Nanobody variants against a Rhodobacterales Hpt domain-containing protein

Target, an Hpt domain-containing protein from Rhodobacterales (possibly a single domain): MINWNKADELREDIGVDDFGEIVEVFLQEVEEELATLTDKPVAELPASMHFLKGSALNLGFEDFAEKCRQGERAANQIEISALLSCYNASKKQFLEKYQLD

Starting nanobody (VHH): EVQLVESGGGVVQPGGSLRLSCAASGFTFRILIEYWYRQAAGIERELIARISRYGILTYVDSVKGRFTISRDNSENTMYLQMNSLRAEDTGLYYCAKIIFNRPDPSVGKIWGQGTLVTVSS

The predicted pose of the binder on its target:
């Protein structure tokens, strides 16, 4: 689920003409962090989940943010494939909504 | 906390030149998009120059060929070189930047306080 009010507030704050560039940065930062998860020890995963949660909430990715919150609290139970699937579904929906795909 | 500080404004004769600077305080942020705006008395603030995150420069038609936006290699300081100044260029000049913060991720557009440019004989 995406909080479209939150996403629209960001779009208005930044400006319609610049929104696409800013979304691209957020998605790049999230994807770079996601790519590191399998290579780091469990002790480092809560910091990654905290970063991913904060990034997700800036774009209104509420379902993905909730999975990140759960992983932040219980790092030894993180299902990376489920996390990636949720992110990719949210990303697709978001880009289609704003015609950024 | 990030703040933008403009400098370089002043009084200049028509045809003269000024170089404005916009420095960002701090260094734990990433600058994405950079802008110069101006505001003449009684008029809404106007975007006049922009640097995209890919370095693409955009100008409003009234300043093309006379103004040049740039930034230094550190990307902490942005400039506006203003040549062939005219009376209608008089106004308060603001810089703005879109900043991405880490490690607590957020994005926002931040504004300077403005620097006054007066073009008069």
């Amino acid at each position: 689920m995406i909080n479209w009010n939150k996403a629209d507030e960001l779009r208005e704050d930044i400006g319609v003409d610049d929104f696409g560039e800013i979304v691209e940065v957020f998605l790049q930062e999230v994807e770079e962090e996601l790519a590191t998860l399998t290579d780091k020890p469990v002790a480092e995963l809560p910091a990654s989940m905290h970063f991913l949660k904060g990034s997700a909430l800036n774009l209104g990715f509420e379902d993905f943010a909730e999975k990140c919150r759960q992983g932040e609290r219980a790092a030894n139970q993180i299902e990376i494939s489920a996390l990636l699937s949720c992110y990719n579904a949210s990303k697709k929906q978001f880009l289609e909504k704003y015609q950024l795909d | 906390e990030v703040q933008l500080v403009e400098s370089g404004g002043g009084v200049v004769q028509p045809g003269g030149s000024l170089r404005l600077s916009c420095a960002a305080s701090g260094f734990t942020f990433r600058i994405l998009i950079e802008y110069w705006y101006r505001q003449a008395a009684g008029i809404e603030r106007e975007l006049i120059a922009r640097i995209s995150r890919y370095g693409i420069l955009t100008y409003v038609d009234s300043v093309k060929g006379r103004f040049t936006i740039s930034r230094d290699n550190s990307e902490n300081t942005m400039y506006l070189q203003m040549n062939s100044l005219r009376a209608e260029d008089t106004g308060l000049y603001y810089c703005a930047k879109i900043i991405f913060n880490r490690p607590d991720p957020s994005v926002g557009k931040i504004w300077g306080q403005g620097t006054l440019v007066t073009v008069s004989s």

The site lay on the target's helices and combined acidic residues (Asp18, Glu21, Glu24, Glu29) with hydrophobic ones (Ile14, Ile22, Val25, Phe26, Phe51). The nanobody's CDR1 and CDR2 loops faced the stretch from Asp18 to Glu29, while CDR3 covered much of the hydrophobic surface and reached Asn58.

All structures and binding outcomes here were computed, not measured. Each design was made from, and compared with, the best sequence so far, called the template. Numbering is sequential along each chain and follows no antibody scheme.

Design 1. Ser52Tyr and Lys109Ile replaced binder residues that only grazed the target, Ser52 at Glu21 and Lys109 at Asp13 and Ile14. For this variant, expected binding was weaker than the template's. Tyr52 hydrogen-bonded to target Asp18 and lay against Glu21, but binder Arg50 lost its salt bridge to Glu21 and binder Tyr54 its hydrogen bond to Glu24. Those losses may have outweighed the gains, though neither edit was tested alone.

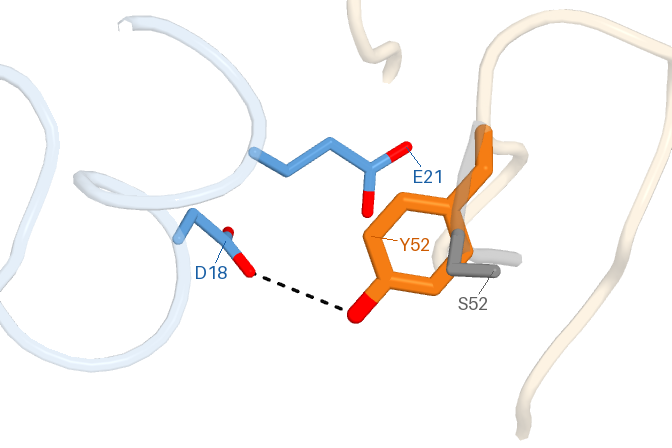
Ser52Tyr beside target Asp18 and Glu21, with the old side chain in gray, the new one in orange and target residues in blue. In every panel, a dashed line is a polar contact in that particular model; the text follows the consensus of the predictions, so the two can differ.

Design 2. Pro105Asn and Ser106His changed CDR3. Pro105 had rested on target Phe51, Gly54 and Ser55, with a backbone hydrogen bond to Asn58, while Ser106 had brushed Phe26 and Asn58. Computationally, this binder bound comparably to the template, which was retained. Asn105 kept the proline's contacts except Ser55, and His106 grazed Asn58. Binder Val107 gained a backbone hydrogen bond to Asn58, perhaps offsetting the loss of binder Arg102's salt bridge to Glu29.

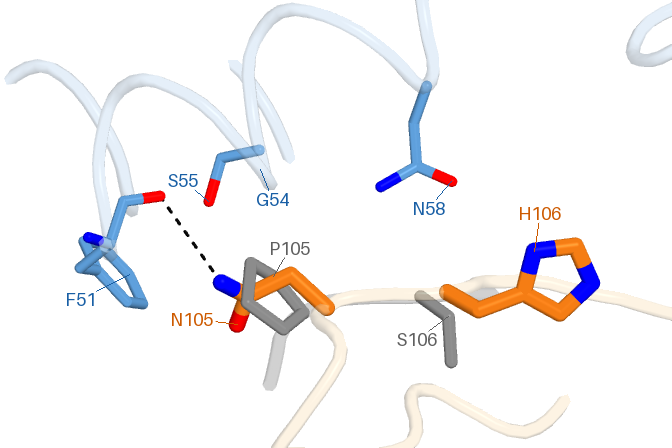
Pro105Asn and Ser106His with target Phe51, Gly54, Ser55 and Asn58.

Design 3. Leu32Val shortened a side chain lying on target Ile22 and Val25, and Ser52Arg replaced the serine near Glu21. With both in place, predicted binding stayed level, and neither was kept. Val32 held the same contacts, and Arg52 formed salt bridges to target Asp18 and Glu21. Binder Arg50 and Tyr54 again lost their bonds to Glu21 and Glu24, suggesting an even trade of polar contacts.

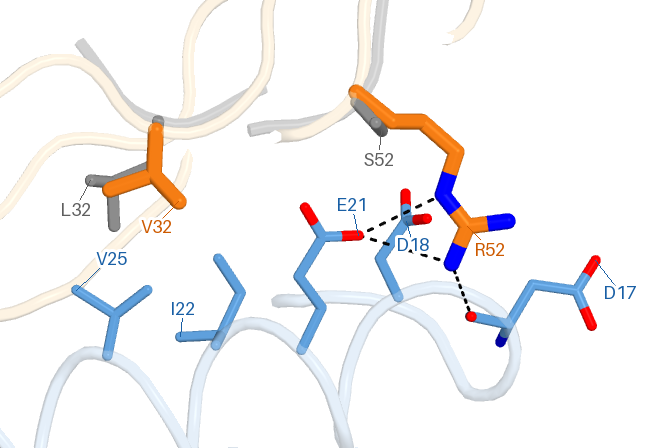
Leu32Val and Ser52Arg with target Asp17, Asp18, Glu21, Ile22 and Val25.

Design 4. Tyr54His replaced the tyrosine hydrogen-bonded to target Glu24, and Lys109Asn the lysine skimming Asp13 and Ile14. Binding was expected to be far weaker than the template's. The variant could not be placed reliably on the target. The shorter histidine may have failed to reach Glu24, but the loss could not be assigned to either edit.

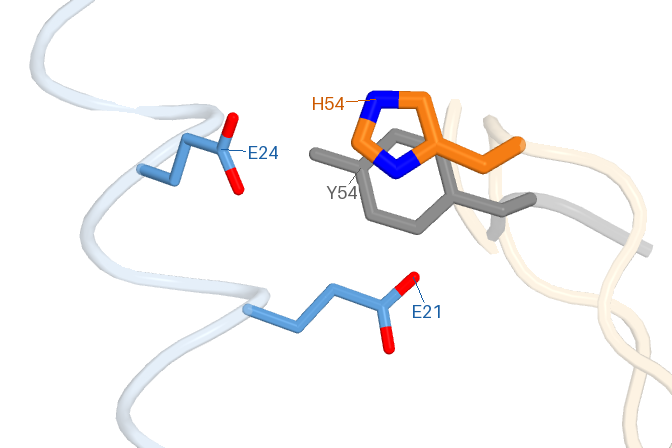
Tyr54His with target Glu21 and Glu24.

Design 5. Ile33Asn put an amide where CDR1 had lain against target Asp18, Glu21 and Ile22. In the calculations, it bound about as well as the template and was not adopted. Asn33 hydrogen-bonded to Asp18 and Glu21, and binder Arg50 and Lys109 gained contacts with Asp18 and Asp13, respectively. CDR2, however, lost polar links to Glu21, Glu24 and Gln28, which probably cancelled the benefit.

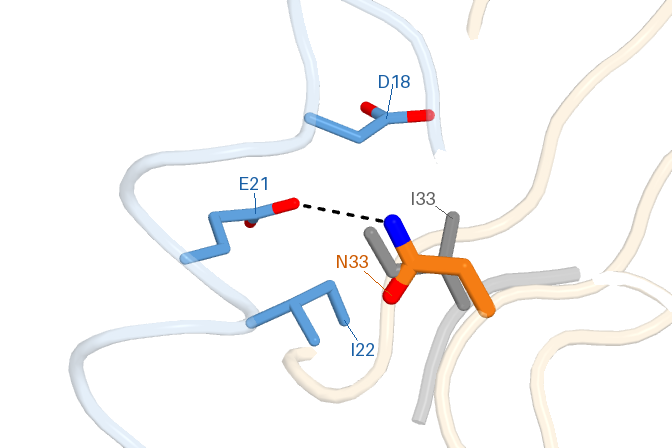
Ile33Asn with target Asp18, Glu21 and Ile22.

Design 6. Thr58Glu added a negative charge at a binder CDR2 position with no lasting target contact. With it in place, modelled binding held level, and the template stood. The glutamate also made no stable contact, so it was probably too far from the acidic site to be repelled.

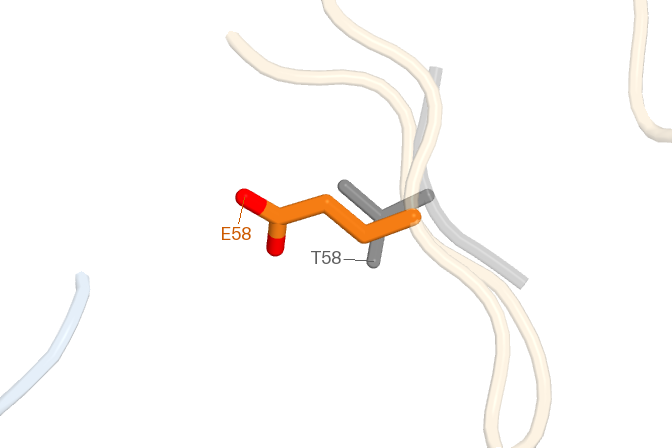
Thr58Glu, with no target residue near enough to be drawn.

Design 7. Phe100Tyr added a hydroxyl to the CDR3 ring that sat on target Phe26 and Glu29. For this variant, expected binding was far stronger, and it became the template. Tyr100 kept those contacts and also touched target Val25. A ring with a polar tip may suit this border between hydrophobic and acidic surface, but no new hydrogen bond appeared, and the contacts did not explain so large a gain.

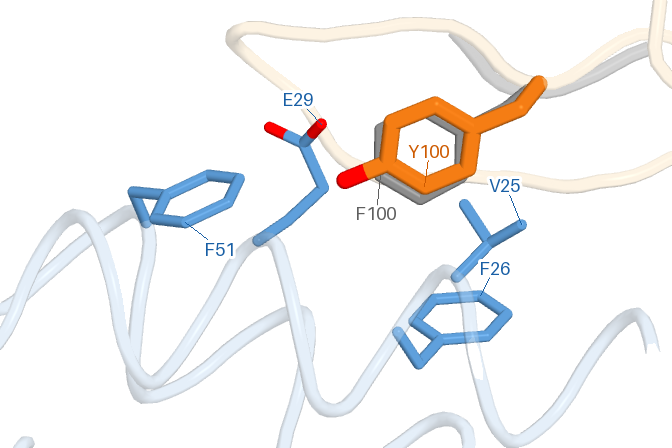
Phe100Tyr with target Val25, Phe26, Glu29 and Phe51.

Design 8. Thr28Gly removed a CDR1 side chain with no persistent target contact, and Val107Ala trimmed one lying on target Ile14, Ile22 and Phe26. Computationally, this binder compared favorably with the template, and both edits were carried forward. Gly28 stayed off the target, and Ala107 kept only Phe26, so the contacts offered no clear reason. Either edit might have let a loop settle more comfortably.

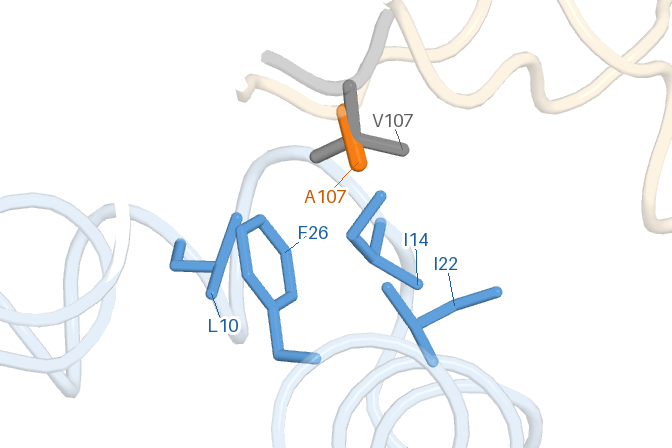
Val107Ala with target Leu10, Ile14, Ile22 and Phe26.

Design 9. Arg50Met replaced the arginine salt-bridged to target Asp18 and Glu21, and Gly108Arg enlarged a residue that just reached Ile14. With these edits, predicted binding fell sharply, and they were dropped. No dependable model of the complex emerged. Lost charge pairing at position 50 or crowding at 108 could each have contributed.

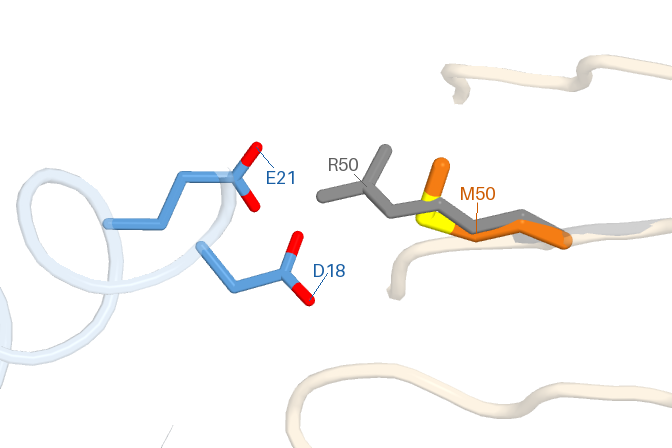
Arg50Met with target Asp18 and Glu21, the variant overlaid on the template's pose.

Design 10. Tyr100Phe took the hydroxyl back off the ring contacting target Val25, Phe26 and Glu29. Binding was expected to be much weaker than the template's, so Tyr100 stayed. Phe100 touched the same residues plus Phe51, and binder Lys109 gained a backbone hydrogen bond to Asp13. Tyrosine's advantage therefore seemed to come from the hydroxyl in some way other than reaching Val25.

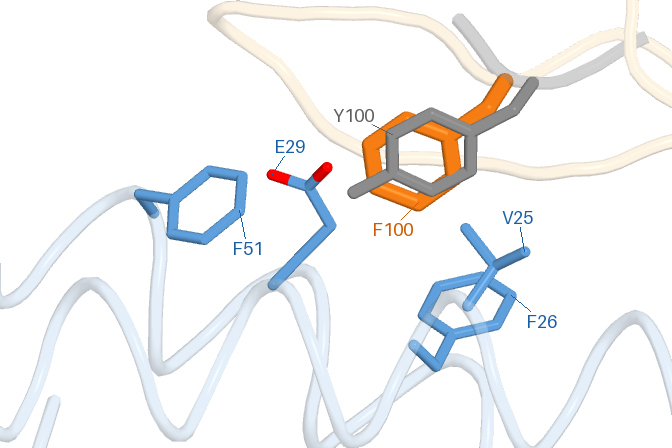
Tyr100Phe with target Val25, Phe26, Glu29 and Phe51.

Design 11. Pro105Thr replaced the proline seated on target Phe51, Gly54 and Ser55 and backbone-bonded to Asn58. Computationally, this binder bound far less well than the template and was set aside. Thr105 kept these contacts and added a hydrogen bond to Asn58, leaving the loss unexplained. Since asparagine had been tolerated here alongside Ser106His, threonine's branching near the backbone may have mattered more than the missing ring.

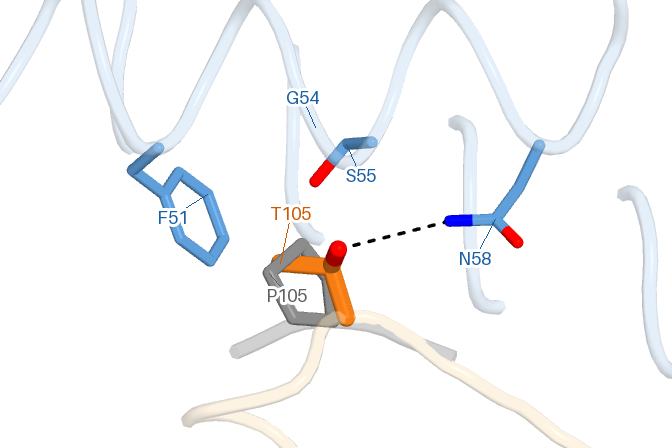
Pro105Thr with target Phe51, Gly54, Ser55 and Asn58.

Design 12. Tyr35Lys changed a CDR1 residue that had leaned on target Asp18 and hydrogen-bonded to it. With lysine in place, predicted binding rose, and this design became the template. Lys35 formed a salt bridge with Asp18, and a positive charge likely suited this acidic patch better than a neutral hydroxyl.

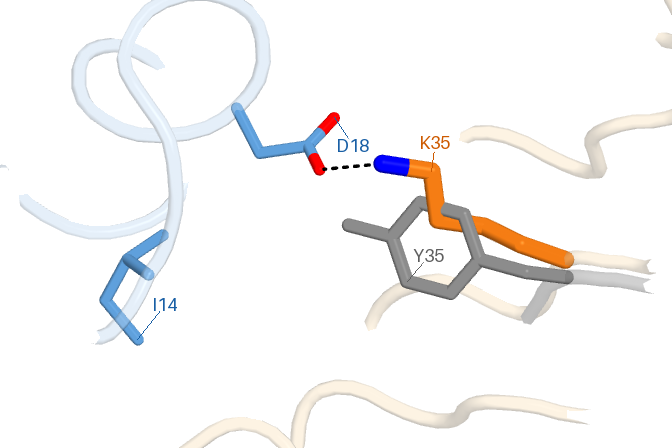
Tyr35Lys with target Ile14 and Asp18.

Design 13. Ile98Lys and Tyr100Asn altered CDR3, where Ile98 had covered target Ile14, Asp18 and Ile22, and Tyr100 had covered Val25, Phe26 and Glu29. Expected binding was far weaker than the template's, and neither edit was kept. The bound arrangement was too uncertain to read. A charge and a small amide probably matched this largely hydrophobic surface poorly, though their effects could not be separated.

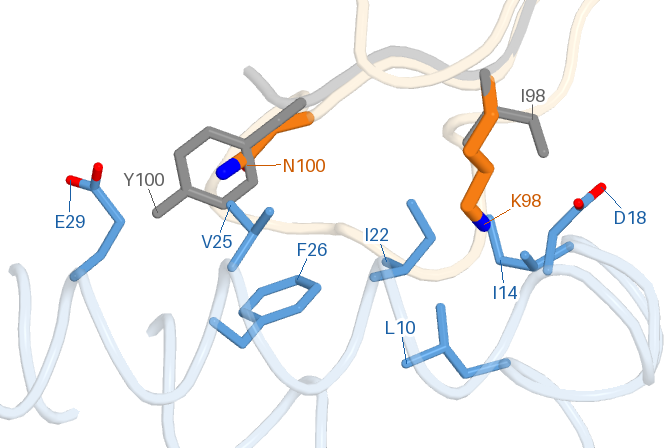
Ile98Lys and Tyr100Asn overlaid on the template's pose, with target residues including Ile14, Ile22, Val25 and Phe26.

Design 14. Gly108Leu added a side chain where the binder only brushed target Ile14. Computed binding was comparable to that of the template, which was left unchanged. Leu108 still made only glancing contact with Ile14, suggesting that it buried little. Binder Arg102 gained a salt bridge to target Glu33 without evident benefit.

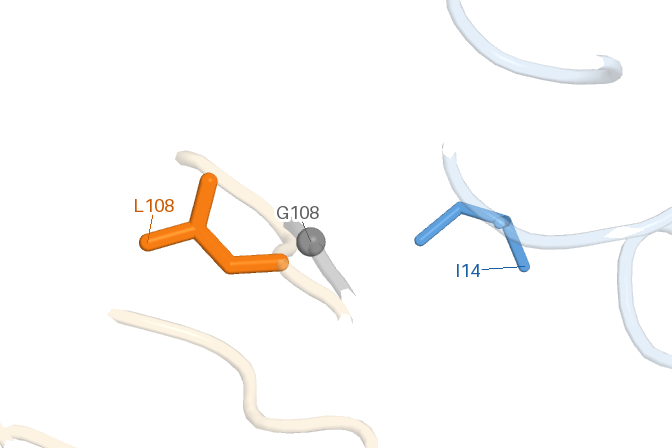
Gly108Leu with target Ile14.

Design 15. Arg102Ala cut back the CDR3 arginine that paired with target Glu29 and lay against Phe51. With alanine there, modelled binding fell, so the arginine was retained. Ala102 had no lasting contact with the target, suggesting that the arginine's charge, its long side chain or both had been useful.

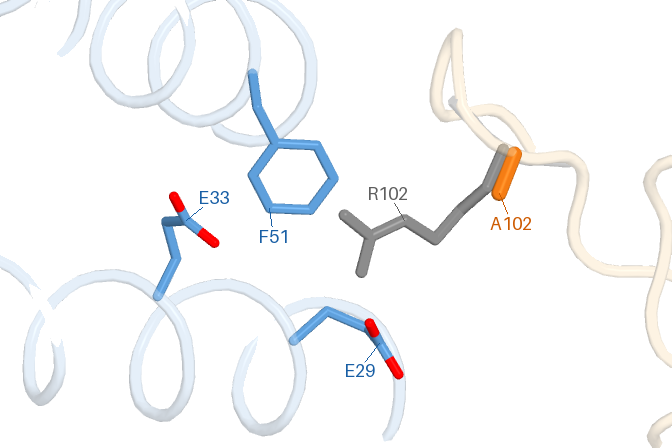
Arg102Ala with target Glu29, Glu33 and Phe51.

Design 16. Ser52Tyr and Arg53Gly changed neighbors in CDR2. Ser52 had grazed target Glu21, whereas Arg53 had lain across Glu21 and Val25, paired with Glu24, and hydrogen-bonded to Gln28 and, through its backbone, Glu21. Expected binding was far weaker than the template's, and the pair was dropped. Tyr52 rested on Glu21, Gly53 kept only the backbone bond, and binder Arg50 and Tyr54 lost their bonds to Glu21 and Glu24. Losing the arginine plausibly added to the disruption seen in design 1, but neither edit was isolated.

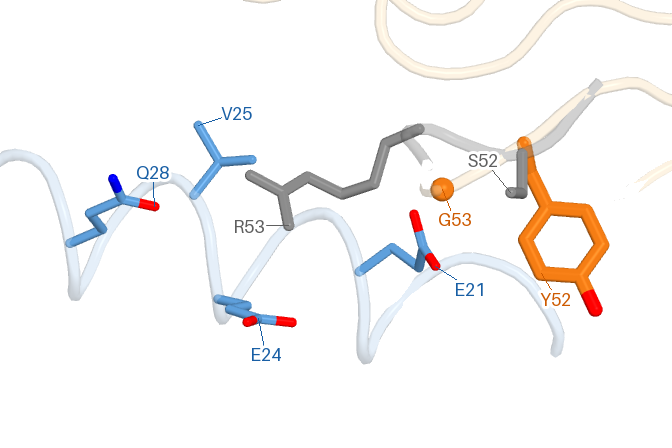
Ser52Tyr and Arg53Gly with target Glu21, Glu24, Val25 and Gln28.

The best overall was design 12, which carried Thr28Gly, Tyr35Lys, Phe100Tyr and Val107Ala and was predicted to bind far better than the starting nanobody.

Final sequence: EVQLVESGGGVVQPGGSLRLSCAASGFGFRILIEKWYRQAAGIERELIARISRYGILTYVDSVKGRFTISRDNSENTMYLQMNSLRAEDTGLYYCAKIIYNRPDPSAGKIWGQGTLVTVSS

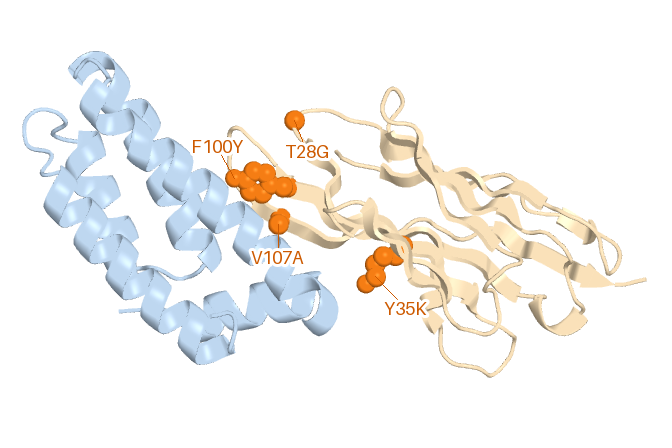
The final complex, with the target in pale blue, the binder in pale orange and side chains that differ from the start as orange spheres.

The predictions favored a binder that met this target's acids with positive charge: Lys35 at Asp18, Arg50 at Asp18 and Glu21, Arg53 at Glu24, and Arg30 and Arg102 at Glu29. Single edits supported Lys35 and Arg102. The evidence for Arg50, Arg53 and the hydrogen-bonding Tyr54 came from paired edits, and Arg30 was never varied. Over the hydrophobic surface, they favored tyrosine rather than phenylalanine at binder position 100 and proline rather than threonine at 105, with less direct support for a nonpolar residue at 98 and for Ala107 together with Gly28.

They disfavored stripping out the interface arginines or making binder positions 98 and 100 polar together. Larger residues at 52 came with lost CDR2 bonds and no net gain, and neither glutamate at 58 nor leucine at 108 helped. Extra contacts alone were a poor guide to stronger predicted binding.